# Fitting a helical minibinder to a BlaI/MecI/CopY family regulator

The starting design was a 77-residue minibinder whose two helices lay against a BlaI/MecI/CopY family transcriptional regulator from Erysipelotrichaceae. All structures and binding effects described here were computed, and none was measured.

Target sequence: MNHSLSNAEIKIAEIVWEHPGISSMETVRLCAEKFGWKKSTVFTLIRRMSQKKLLLSLDHCLEMTISRQKYLDEMASEVIQDDFSGSLPLFLTSFMRANTLTEAEVKELKKLISDYPGKEEHDG

Starting binder: MSEADRREARRLQRQRRRVFRQALRLLRQAPRALARVRREGSFEALDELKRLVKEINALARRMEELVARWEAVMARS

Predicted starting complex, target first:
């Protein structure tokens, strides 16, 4: 299940992260000023963000359920984990099938694997 | 195998090594790009990391293609 914010939703999220507790109507006003968006567009996006459990609306006030930095950290970790699951193994397998690696290339690959960042999960 | 096949095989080998070196350059950048996202906390840094991984994926697909073509040349021998 994808829990990421769309580009439009990020624009609302930036407003709410900067102004925790901002009213939904003040958010509509700012989005109209900054992006030319209609009220219906803003409420639709707020509803989608709430369905993803990334935004909470209580007493007409909005707050994000995750800090801006934590959101960015989680998205970056997902990007790197996808790389570990697909592109790096495919690259190594494809190259090694067709070539004998030089000693220098082996040394460099060992260092890259050792230094490559990954999530704490060991997904195969 | 024919001389034309040998020339194609050598050309494919040069292309594979070029793709390999390009991929290594991008892979060395990945830890720095991730650290930048965590340090700077910007969506611009996240977008840069995404572009880098997309390029690595494209190079991996290119390598797979070059290997398949090389295998096809070798099978004609």
């Amino acid at each position: 299940m994808n829990h990421s914010l769309s580009n439009a939703e990020i624009k609302i999220a930036e407003i709410v992260w900067e102004h925790p507790g901002i009213s939904s109507m003040e958010t509509v006003r700012l989005c109209a000023e900054k992006f030319g968006w209609k009220k219906s567009t803003v409420f639709t996006l707020i509803r989608r963000m709430s369905q993803k459990k990334l935004l909470l609306s209580l007493d007409h006030c909005l707050e994000m359920t995750i800090s801006r930095q934590k959101y960015l950290d989680e998205m970056a970790s997902e990007v790197i984990q996808d790389d570990f699951s697909g592109s790096l193994p495919l690259f190594l397998t494809s190259f090694m099938r067709a070539n004998t690696l030089t000693e220098a290339e082996v040394k460099e690959l060992k260092k890259l694997i050792s230094d490559y960042p990954g999530k704490e999960e060991h997904d195969g | 195998m024919s001389e034309a096949d040998r020339r194609e095989a050598r050309r494919l080998q040069r292309q594979r090594r070029r793709v390999f070196r390009q991929a290594l350059r991008l892979l060395r950048q990945a830890p720095r790009a991730l650290a930048r996202v965590r340090r700077e906390g910007s969506f611009e840094a996240l977008d840069e990391l995404k572009r880098l991984v997309k390029e690595i994926n494209a190079l991996a697909r290119r390598m797979e293609e070059l290997v398949a073509r090389w295998e096809a040349v070798m099978a004609r021998s």

The binder's first helix ran past the target's F91, F95 and L112 toward P117. Beyond the turn, binder F43 sat among target I10, E14, W17, R68, Y71 and L72, and the second helix travelled back along target M75, V79 and S87. Each mutant was made from the best design so far, called the template, and compared with it.

## The flanks of the turn

The first replacement was P31N, at a first-helix proline that touched target P117. With P31N applied, predicted binding was enhanced, and this mutant became the template. The asparagine rested against target Y116, although binder L27 and A30 lost touch with that residue. Proline cannot donate a backbone hydrogen bond, so removing it may have relieved strain in the helix.

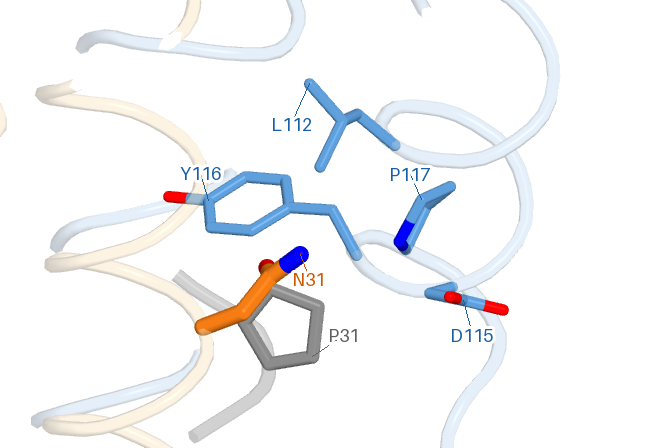
P31N near target L112, D115, Y116 and P117, with the old side chain gray, the new one orange and target residues blue. Dashes in these pictures mark polar contacts in a single prediction; a bond that most other predictions lack is treated as absent in the text.

L46K changed a second-helix leucine that lay against target L72, M75 and A76. What it produced in the model was far weaker binding, and the leucine stayed. Lysine reached only M75, and its charge probably suited this nonpolar patch poorly.

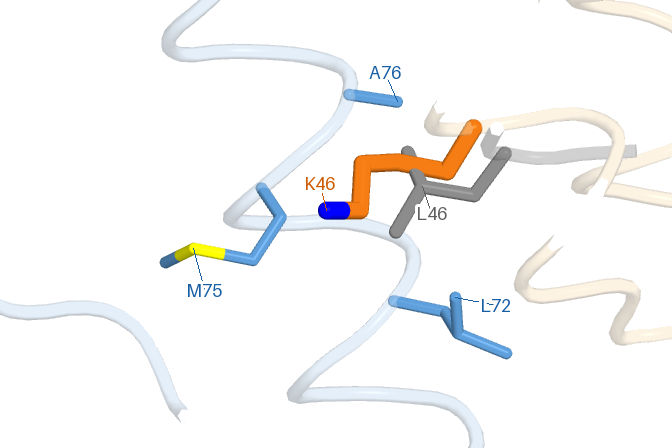
L46K beside target L72, M75 and A76.

## Around target F95 and the far side of the turn

R16M replaced a first-helix arginine that had touched target A98 at the start but had no steady partner in the template. When introduced, it improved predicted binding and was carried forward. Methionine settled against target F95 and A98, while binder R17 gained contact with F95 and binder V19 with target F91. A flexible, uncharged chain plausibly fitted this surface better.

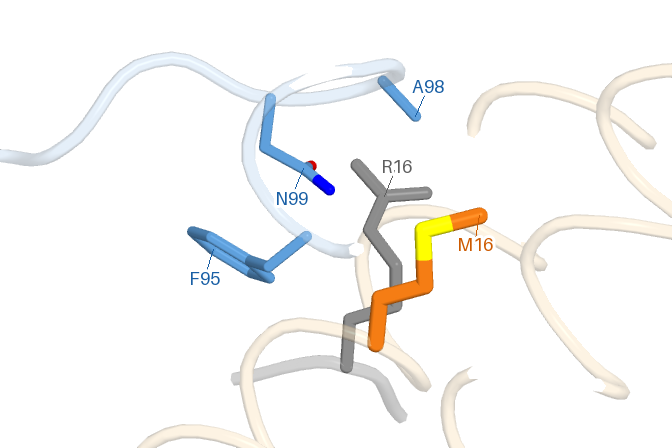
R16M beside target F95, A98 and N99.

F20M, F43H and L46E came together. Binder F20 had touched target F91, L92, F95, L101 and E105; F43 had met I10, W17, R68, Y71 and L72; and L46 had covered L72, M75 and A76. The combination amounted to a large predicted downgrade and was dropped. The model could not place this mutant reliably. Disturbing several hydrophobic sites at once was the likely cause, but no single replacement could be blamed.

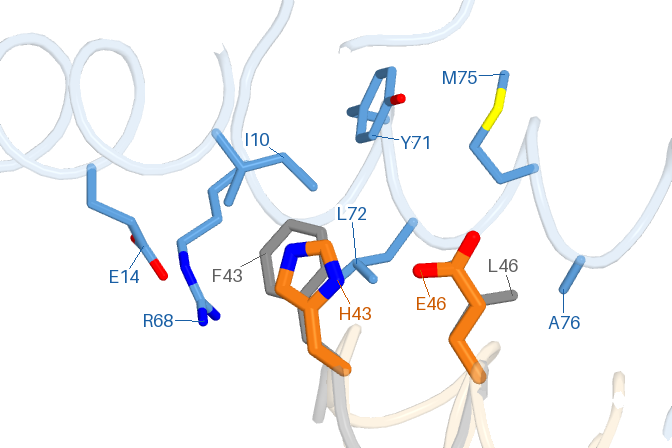
F43H and L46E, laid onto the earlier design's pose, near target I10, E14, R68, Y71, L72, M75 and A76.

## Along the first helix

M16Y exchanged the methionine lying against target F95 and A98. Predicted binding under M16Y was impaired, so methionine remained. Tyrosine hydrogen-bonded to the backbone of target S94 and F95, but binder R17 and V19 lost their contacts with the target's phenylalanines. The rigid ring may have displaced its neighbours, costing more than the new bonds returned.

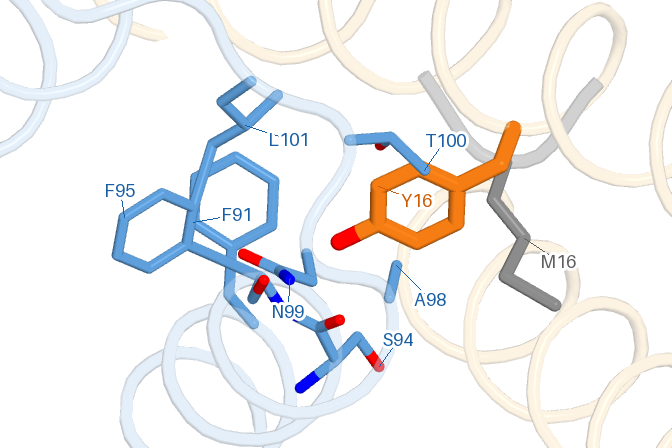
M16Y among target F91, S94, F95, A98, N99, T100 and L101.

N31I replaced an asparagine that by then hydrogen-bonded to the backbone of target L112 and touched P117. With N31I applied, binding was presumably maintained, and the template kept asparagine. Isoleucine lay against target L112, D115 and Y116 instead. That such different side chains did about equally well suggested that the earlier gain came mostly from removing proline.

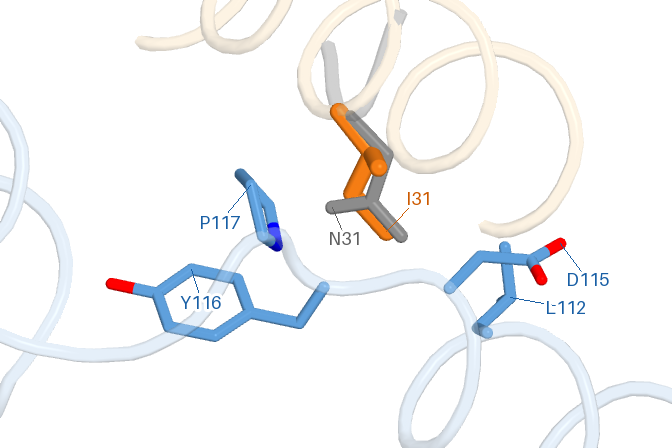
N31I near target L112, D115, Y116 and P117.

F20Y added a hydroxyl to the ring nestled among target F91, L92, F95, L101 and E105. It produced weaker predicted binding and was set aside. Tyrosine hydrogen-bonded to the backbone of target E105 and reached L109, but lost L92, while binder N31 lost its bond to target L112. Accommodating a polar tip in this mostly nonpolar pocket may have shifted the helix.

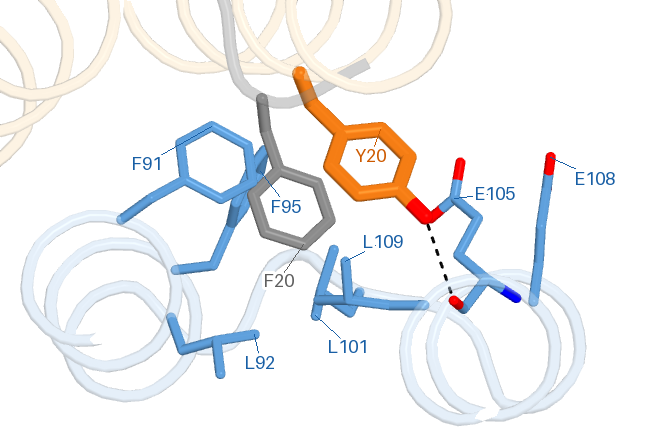
F20Y among target F91, L92, F95, L101, E105, E108 and L109.

R21Q changed an arginine that formed a salt bridge with target E105. When introduced, it had no clear effect on computed binding and was not adopted. Glutamine hydrogen-bonded to the same glutamate, so a neutral polar partner apparently sufficed.

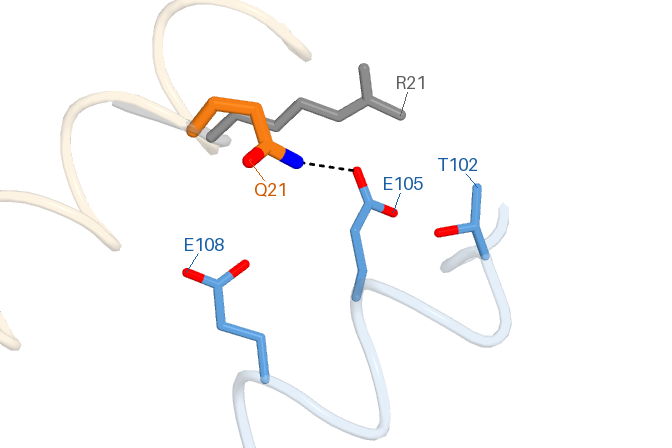
R21Q near target T102, E105 and E108.

## The aromatic pockets

F20H, F43Y and E71D altered the binder's ring beside target F91 and F95, its ring beside target W17 and Y71, and its salt bridge to target R97. Together they were a large downgrade to modelled binding and were discarded. Histidine retained only F95. Tyrosine hydrogen-bonded to target E14 but lost W17, R68 and Y71, and the shorter aspartate found no lasting partner. Any of these losses could have contributed.

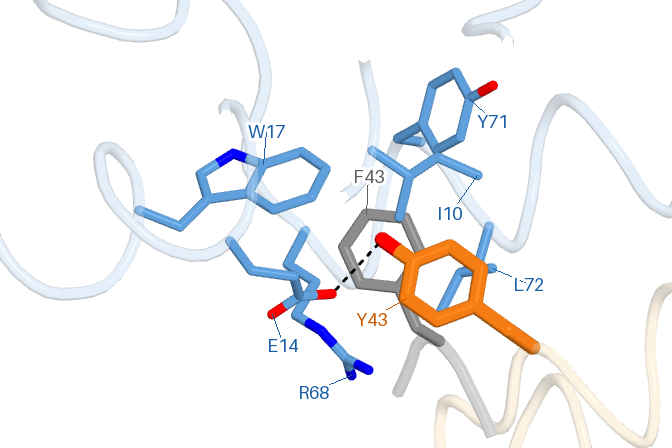
F43Y among target I10, E14, W17, R68, Y71 and L72.

F20I put a branched aliphatic side chain in place of the ring spanning target F91, L92, F95, L101 and E105. Predicted binding was impaired, and phenylalanine stayed. Isoleucine touched target F95, T100 and L101 but missed F91, L92 and E105. Hydrophobicity alone seemed insufficient here without the ring's shape and reach.

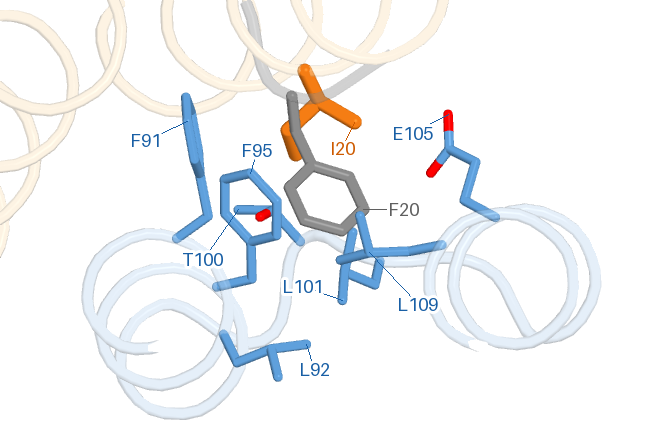
F20I among target F91, L92, F95, T100, L101, E105 and L109.

## The edges of the interface

R21K, N57A and E64L were combined. Binder R21 had paired with target E105, N57 had hydrogen-bonded to target S87 and the backbone of D83, and E64 had grazed target L90 and S94. With all three applied, predicted binding was reduced, leaving the template unchanged. Leucine gained firmer contact with L90, but lysine only brushed E105 and alanine only brushed S87. The lost polar interactions may have outweighed that gain, though their separate effects were unresolved.

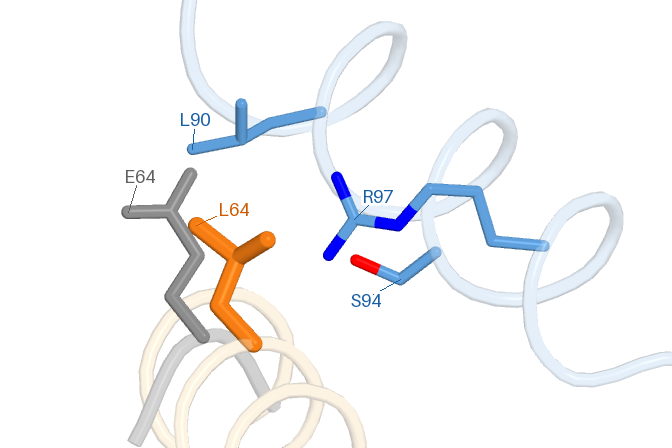
E64L near target L90, S94 and R97.

E40L changed a glutamate at the end of the first helix with no persistent target contact. It produced essentially unaltered binding in the model and was not retained. Leucine found no partner either, which probably explained the indifference.

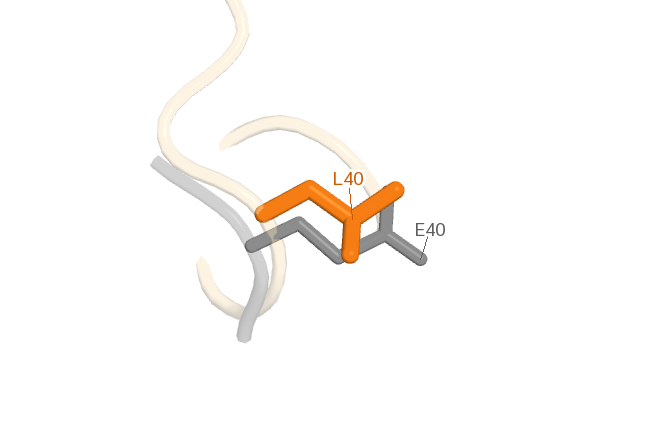
E40L, with no target residue close enough to be drawn.

M16L again replaced the methionine against target F95 and A98. When introduced, it impaired predicted binding, so methionine was kept. Leucine merely skimmed target F95, A98 and N99, and binder V19 lost target F91. Alongside the arginine and tyrosine results, this suggested a preference for a slender, flexible, nonpolar chain.

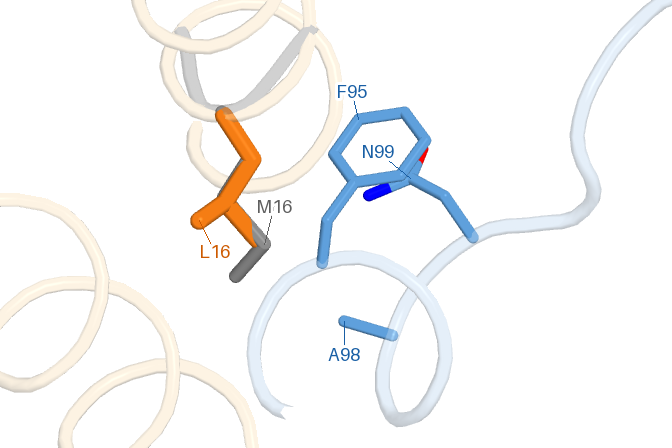
M16L beside target F95, A98 and N99.

## Along the target's middle stretch

V19I, L34R and N57D came together. Binder V19 had touched target F91; L34 had met I80, Y116 and P117; and N57 had hydrogen-bonded to D83 and S87. The trio counted as a predicted upgrade and became the template. Isoleucine kept F91, arginine kept I80 and P117, and aspartate kept the S87 bond despite sitting near the like-charged D83. Elsewhere, binder L27, F43 and V67 gained target Y116, E14 and R97, respectively. The contacts did not clearly explain the gain, and no replacement could be credited alone.

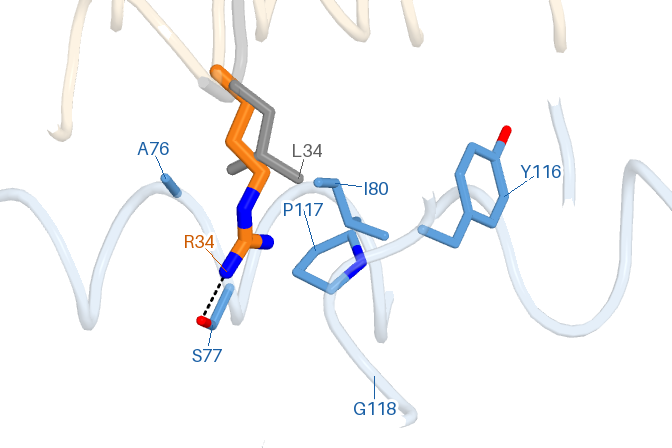
L34R near target A76, S77, I80, Y116, P117 and G118.

R38E reversed the charge of an arginine that paired with target E120 and whose backbone hydrogen-bonded to target Q69. Computed binding under R38E was preserved, and the template retained arginine. Glutamate made only glancing contact with target Q69 and D73, implying that the salt bridge had contributed little.

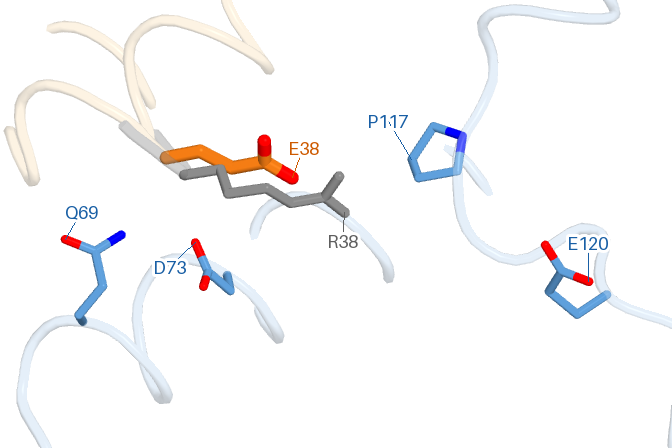
R38E near target Q69, D73, P117 and E120.

L46F enlarged the leucine against target L72, M75 and A76. With L46F applied, predicted binding was reduced, and leucine remained. Phenylalanine kept those partners and added target V79, but binder L49 lost V79. The ring may have crowded its neighbour, so this patch seemed sensitive to bulk as well as charge.

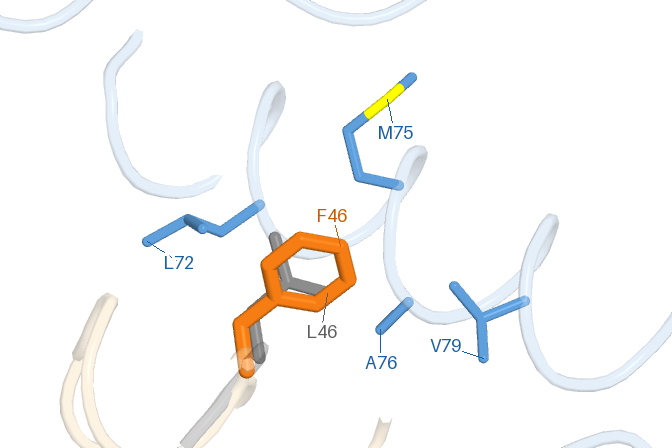
L46F beside target L72, M75, A76 and V79.

## What the target wants

The best design carried R16M, V19I, P31N, L34R and N57D. It was predicted to bind far better than the start, with a confidently modelled interface.

Final binder: MSEADRREARRLQRQMRRIFRQALRLLRQANRARARVRREGSFEALDELKRLVKEIDALARRMEELVARWEAVMARS

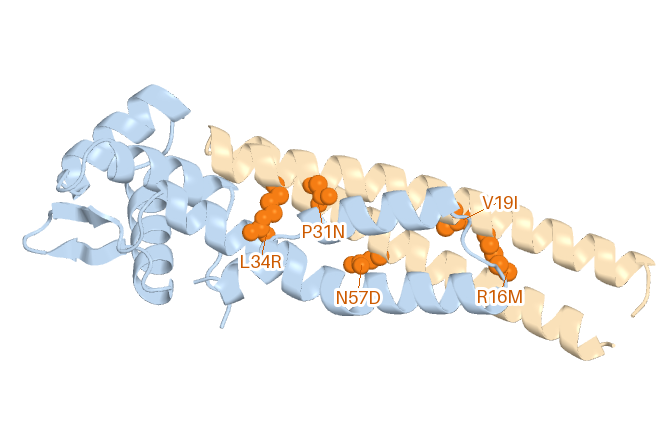
The whole final complex, with the target pale blue, the binder pale orange and side chains that differ from the start shown as orange spheres.

The predictions favor a closely fitted hydrophobic interface: on the binder, phenylalanine at 20 against target F91, F95 and L101, methionine at 16 against target F95 and A98, and leucine at 46 against target L72, M75 and A76. Binder F43 also makes extensive contact, around target W17 and Y71, though it was never changed alone. Binder position 31 accepts asparagine or isoleucine, and I19, R34 and D57 are supported only as a set. Positions 21, 38 and 40 tolerated the single replacements tried.

The predictions argue against proline at binder position 31, charge or extra bulk at 46, tyrosine or isoleucine at 20, and arginine, tyrosine or leucine at 16. At positions 16 and 20, they favor a snug nonpolar fit over an added hydrogen bond.